Engineer: What is the target, and where does the binder sit?

Analyst: It is a DUF1120 domain-containing protein from Rhizobium. A nanobody is modelled against a face made mostly of strands. All structures and binding outcomes here are computed, not measured.

Engineer: The target sequence is: MSKALLTASLLISLMATYQTLASEASFLNAMQGSYVGRGIVRLRTNLEPIKVKCRFRSSATASSLSLSGSCAGLVVISKKISADIRLAGTRYKGTYLGAGTGPAALSGKRLGNAIAFSVRWAKNVNGDRDATLTVEKVGAAGLTLKTTDRDPKTGKLVITSEIVMTRR

The starting nanobody is: QVQLVESGGGLVQAEGSLRLSCLVSGDTVHLTTAGWYRQAPGKQREFVARIALSDFREYADSVRGRFTISKDNSKKTLYLQMGSLQPEDTAVYYCRLFTTRDYWGQGTQVTVSS

Modelled complex:
């Protein structure tokens, strides 16, 4: 009796773990490819947004996603952006380059079709080292990158970038 | 607290048109990409269209050319103009704000008769 119950419990646990890894691998693989997009960027939380055009590439493994590219506006020279993320247990961790302040640490979790990250800048950006980054798969070919930070004067949350992209 | 309320659904004959509205109310900290999804009976909720803060628009292939998404920021309202409706477009239509917390409306039924 006890051996059969232990064996069945182990098999159920292994199948559930395998299903979870396959689900995350499928999610990450669905986001790989080449993307073109448009968006807005605010250089600071208190400045007007700048419209940008962006090109990105992403590559995936069963447990990681590497996203890199650049955005350019009419008056803003091309700025490189990258995110390298990996699944570590039940959470996602990684590195983000995009604010011109050096590498930022990412820690986050899967929420539906998105990964919602806490961002920890290498140095102060908009008054502290904290922000958020969301990476979201939308429909069959859509991808959205969004950063949000708190304005140090007003205390209000401000979208500091939003890039809406389509796989080509 | 943010609320989304859809309206404009109903019964329409094939090849007909409907305009859906989504009123965003409450204390909105920020607006982002907004969009429409739909769910037919027995099927998963599927993406229909979205409009970004930059006004870039994206459509599912099944509705491209027939549906038009738009917004009026002064009225805090998202619209979906649906033309050339077919029975396959029958579903509950939901509006959504693409925020970290995700806000969804309650849905409005669209029924297209043949």
């Amino acid at each position: 009796m006890s051996k059969a119950l232990l064996t069945a419990s182990l098999l159920i646990s292994l199948m559930a773990t395998y299903q979870t890894l396959a689900s995350e691998a499928s999610f990450l693989n669905a986001m790989q490819g080449s993307y073109v997009g448009r968006g807005i960027v605010r250089l600071r939380t208190n400045l007007e947004p700048i419209k940008v055009k962006c090109r990105f590439r992403s590559s995936a493994t069963a447990s990681s996603l590497s996203l890199s590219g650049s955005c350019a506006g009419l008056v803003v020279i091309s700025k490189k952006i990258s995110a390298d993320i990996r699944l570590a247990g039940t959470r996602y961790k990684g590195t983000y380059l995009g604010a011109g302040t050096g590498p930022a640490a990412l820690s986050g979790k899967r929420l539906g079709n998105a990964i919602a990250f806490s961002v920890r800048w290498a140095k102060n950006v908009n008054g502290d080292r904290d922000a958020t980054l969301t990476v979201e798969k939308v429909g069959a070919a859509g991808l959205t990158l969004k950063t949000t930070d708190r304005d140090p004067k007003t205390g209000k949350l401000v979208i500091t970038s939003e890039i809406v992209m389509t796989r080509r | 607290q943010v609320q989304l309320v859809e309206s404009g659904g109903g019964l329409v004959q094939a090849e007909g048109s409907l305009r859906l509205s989504c009123l965003v109310s409450g204390d909105t900290v920020h607006l982002t990409t907004a969009g429409w999804y739909r769910q037919a009976p027995g099927k998963q909720r599927e993406f229909v269209a979205r409009i970004a803060l930059s006004d870039f628009r994206e459509y599912a292939d099944s509705v491209r050319g027939r549906f038009t998404i738009s917004k009026d920021n002064s009225k805090k309202t998202l619209y979906l103009q649906m033309g050339s409706l077919q029975p396959e477009d029958t579903a509950v239509y939901y509006c959504r704000l693409f925020t970290t917390r995700d806000y969804w409306g309650q849905g409005t039924q669209v029924t297209v008769s043949s």

Numbering runs sequentially along each chain, not by an antibody scheme. What does the binder change F56->E do?

Analyst: F56, in CDR2, rests against target R38 and V164. The variant underperforms in silico, with no reliable pose. Glutamate could in principle pair with arginine, but probably cannot replace the ring's broad packing surface.

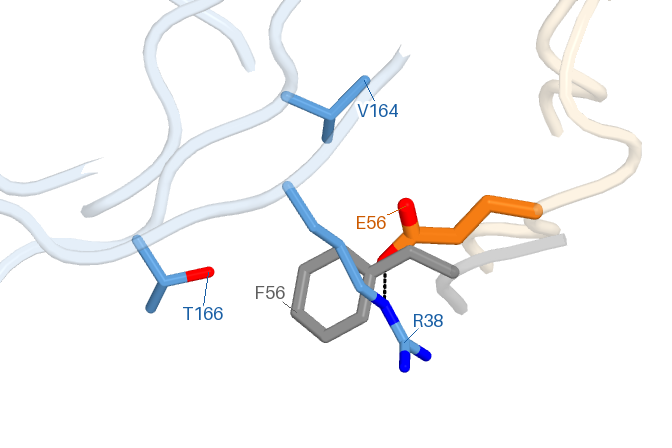
F56->E beside target R38, V164 and T166, with the old side chain gray, the new one orange and target residues blue. These views use one predicted model apiece and draw its polar contacts as dashes; the description keeps to bonds found in a majority of the models.

Engineer: And S54->R?

Analyst: S54 in CDR2 lies against target G39. The change is predicted to be deleterious, and the pose is uncertain. Arginine may be too large this close to the target backbone.

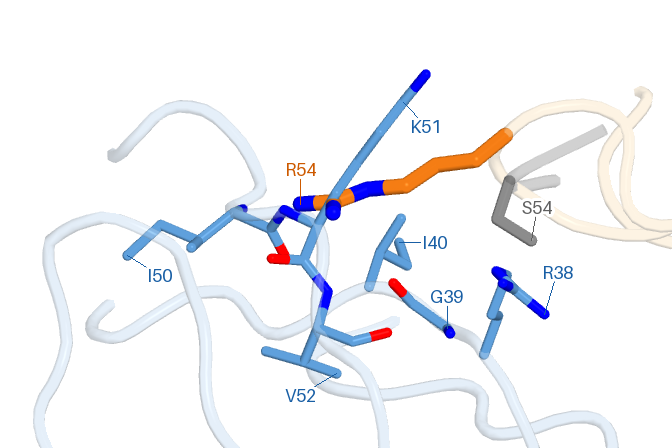
S54->R overlaid on the parent's pose, near target R38, G39, I40 and K51.

Engineer: What about L53->I + F98->M + T100->V?

Analyst: L53 in CDR2 contacts target I40, I159 and E162, with a backbone hydrogen bond to E162. In CDR3, F98 meets target E136 and V138 and makes a backbone hydrogen bond to K146, while T100 grazes T134 and K146. The variant outperforms in silico and becomes the parent, the design that subsequent changes build on.

I53 keeps leucine's contacts, and M98 only brushes the target. V100 now lies against target T148 and L157, and binder T99 gains a backbone hydrogen bond to K146. CDR3 may be better seated, but no single change can take the credit.

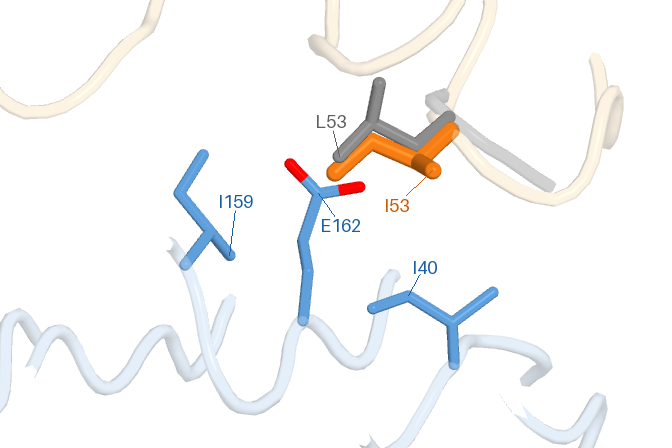
L53->I with target I40, I159 and E162.

Engineer: How does S54->P + D55->Y + R96->K fare?

Analyst: In CDR2, S54 touches target G39 and D55 skims K51. R96 in CDR3 forms a salt bridge with target E136. This is expected to be a much weaker binder, with no dependable pose. Proline may distort the loop, or lysine may bridge less well, but the effects cannot be separated.

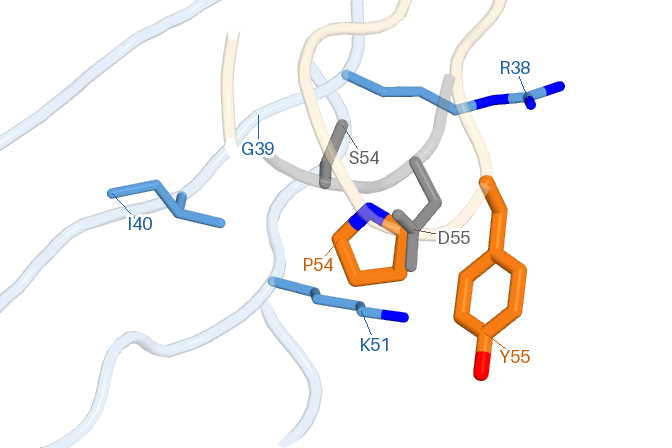
S54->P + D55->Y overlaid on the parent's pose, near target R38, G39, I40 and K51.

Engineer: What about R96->Y alone?

Analyst: It replaces the arginine paired with target E136, and is predicted to be strongly deleterious. No clear pose emerges, but losing the positive charge is a plausible cause.

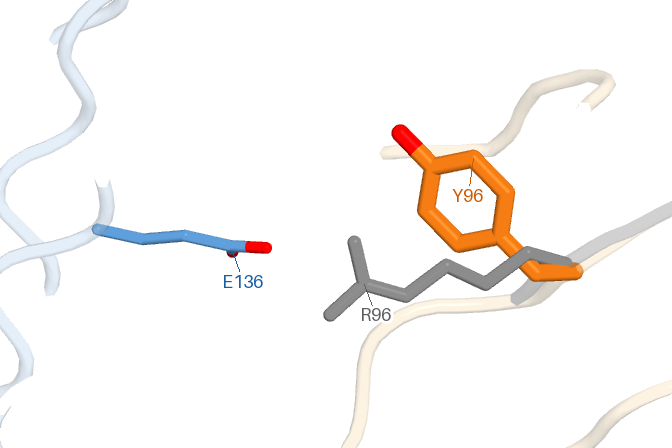
R96->Y overlaid on the parent's pose, beside target E136.

Engineer: And A52->V?

Analyst: A52 in CDR2 sits against target V164. The variant underperforms badly in silico and cannot be placed reliably. Alanine's methyl may already fill the available space.

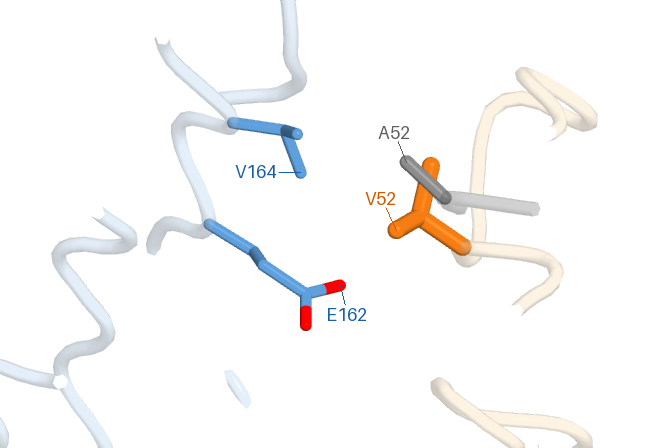
A52->V with target E162 and V164.

Engineer: What does I53->V do?

Analyst: I53 nestles against target I40, I159 and E162, its backbone bonded to E162. The variant is expected to bind far more weakly, and its contacts are unresolved. Valine is one carbon smaller and may not reach both target isoleucines.

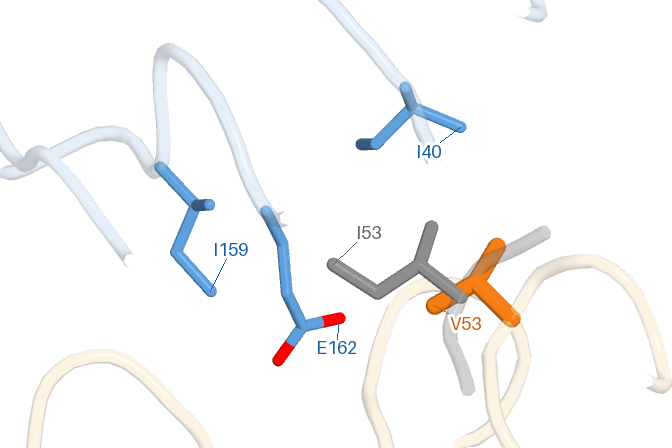
I53->V with target I40, I159 and E162.

Engineer: How about R50->E + S54->W + R96->D?

Analyst: R50 in CDR2 lies along target V138 and V164 and hydrogen-bonds to T144. S54 meets target G39, and R96 pairs with E136. The combination is predicted to be highly deleterious, leaving no trustworthy pose. The new acids may repel target E136 and E162, and tryptophan may crowd the strand, though none is individually to blame on this evidence.

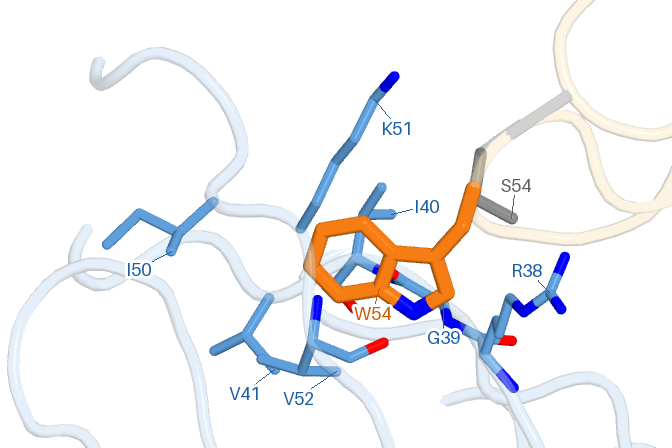
S54->W overlaid on the parent's pose, near target R38, G39, I40 and K51.

Engineer: And R50->Y?

Analyst: R50 contacts target V138, V164 and T144. The variant greatly underperforms in silico, without a settled pose. A rigid, neutral ring probably cannot match arginine's flexible reach and charge near the target's glutamates.

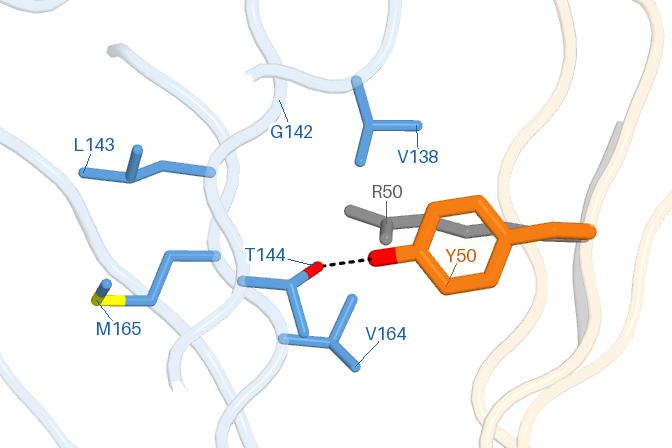
R50->Y with target V138, T144 and V164.

Engineer: What happens with A52->L?

Analyst: This replaces the methyl touching target V164, and a much weaker binder is expected. The pose is undetermined, but together with the valine result it suggests that size matters more here than added hydrophobicity.

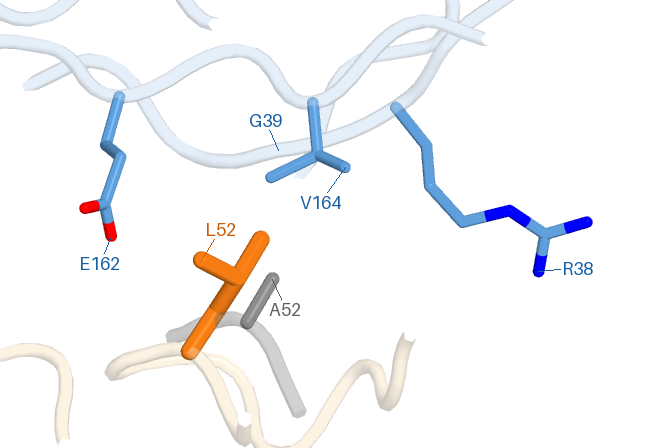
A52->L with target R38, G39, E162 and V164.

Engineer: What about T33->R?

Analyst: T33 in CDR1 touches target E162 and hydrogen-bonds to it. The change is predicted to be severely deleterious, with no convincing pose. Although the charges are complementary, arginine probably lacks room.

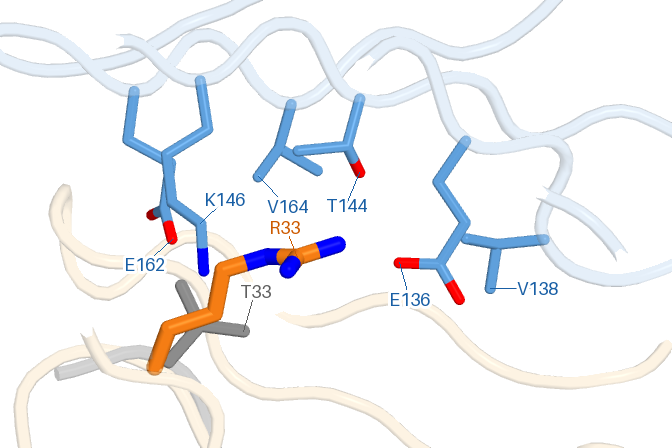
T33->R overlaid on the parent's pose, near target E136, K146 and E162.

Engineer: And R96->W?

Analyst: R96 supplies the salt bridge to target E136. The variant underperforms by a wide margin in silico, and its placement is unclear. As with tyrosine, aromatic bulk apparently cannot substitute for the charge pair.

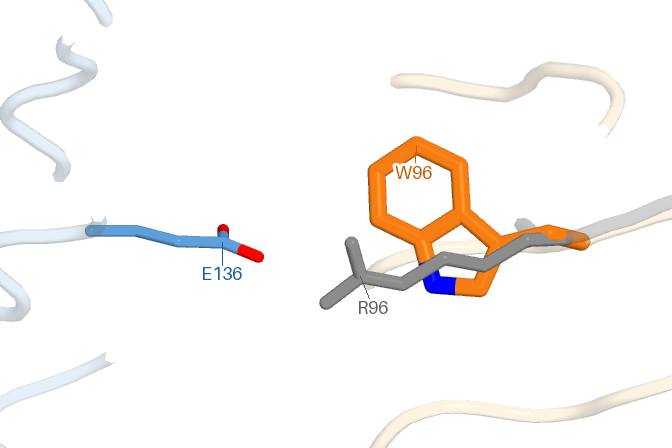
R96->W beside target E136.

Engineer: How does S54->R behave in the current parent?

Analyst: S54 still lies against target G39. This time the change is predicted to be strongly deleterious, again without a reliable pose. Crowding remains plausible, perhaps alongside repulsion from target R38 and K51.

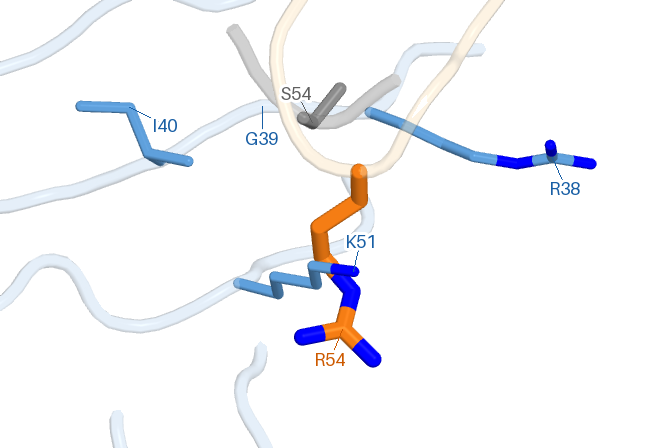
S54->R overlaid on the parent's pose, beside target R38, G39, I40 and K51.

Engineer: What about T33->S?

Analyst: T33 both presses on target E162 and hydrogen-bonds to it. The variant greatly outperforms in silico and becomes the parent. S33 keeps the hydrogen bond without the packing, and binder F56 loses its contact with target V164. Dropping the methyl may relieve crowding, but the contacts alone do not explain so large a gain.

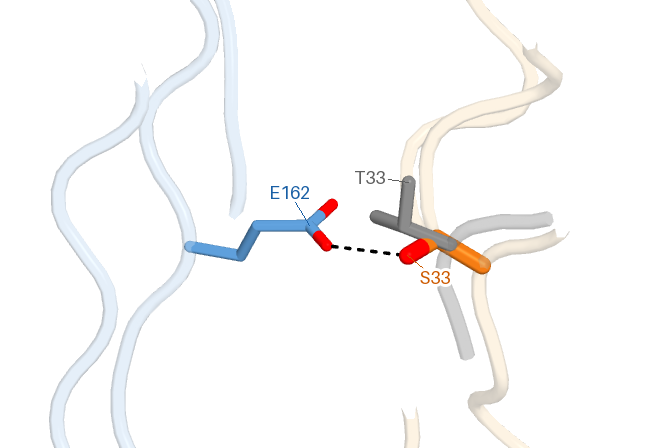
T33->S beside target E162.

Engineer: And E58->L?

Analyst: E58 in CDR2 hydrogen-bonds to target T166. The variant is expected to be a much stronger binder and is carried forward. L58 fits against target V138, V164 and T166. Binder R50 trades its hydrogen bond to T144 for a salt bridge with E136, while S54 gains contact with target R38, and F56 with G37. Leucine probably suits the two valines better than a carboxylate, which is costly to remove from water, and the neighbouring adjustments may also help.

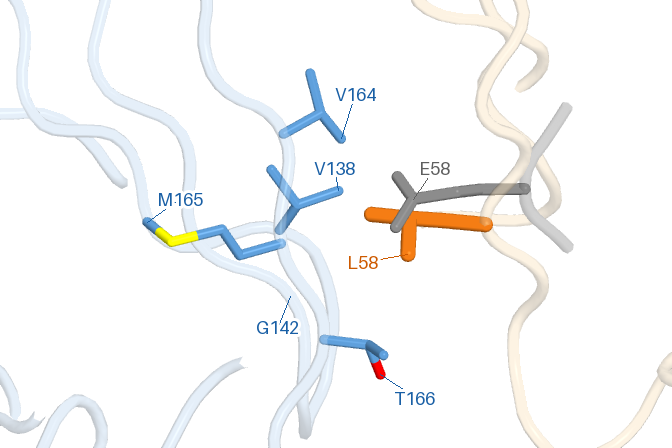
E58->L with target V138, V164 and T166.

Engineer: What does F56->Y do?

Analyst: In this parent, F56 covers target G37, R38, V164 and M165. The change is predicted to be neutral, so phenylalanine stays. Y56 touches the same residues, suggesting that the ring does the work and the hydroxyl adds little.

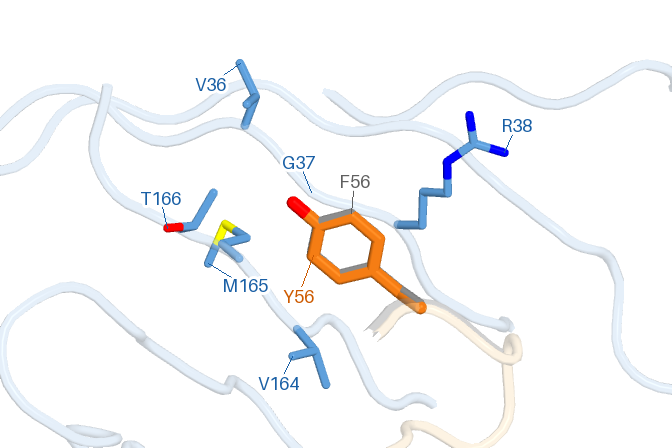
F56->Y with target G37, R38, V164 and M165.

Engineer: Which design comes out best overall?

Analyst: The one carrying T33->S + L53->I + E58->L + F98->M + T100->V. It far outperforms the start in silico, and its interface is confidently modelled.

Its sequence is: QVQLVESGGGLVQAEGSLRLSCLVSGDTVHLTSAGWYRQAPGKQREFVARIAISDFRLYADSVRGRFTISKDNSKKTLYLQMGSLQPEDTAVYYCRLMTVRDYWGQGTQVTVSS

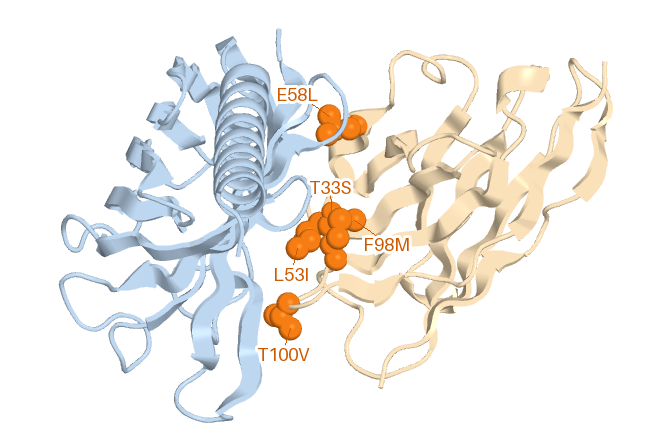
The final complex, with the target pale blue, the binder pale orange and side chains that differ from the start as orange spheres.

Engineer: So what does this target want from a binder?

Analyst: The predictions favor hydrophobic coverage of the strands, largely by CDR2: isoleucine at 53 against target I40 and I159, an aromatic ring at 56 over G37, R38, V164 and M165, and leucine at 58 against V138 and V164. Framework F47 also covers target V138, and V100 in CDR3 meets L157 and V158, though neither contribution is isolated.

They also favor partners for the target's glutamates: arginine at 50 for E136 and E162, arginine at 96 for E136, and a small serine at 33 to hydrogen-bond with E162. Backbone hydrogen bonds link binder I53 to E162 and T99 to K146.

They argue against enlarging binder positions 33, 52 or 54, shortening 53, placing acids at 56 or 58, and replacing either arginine.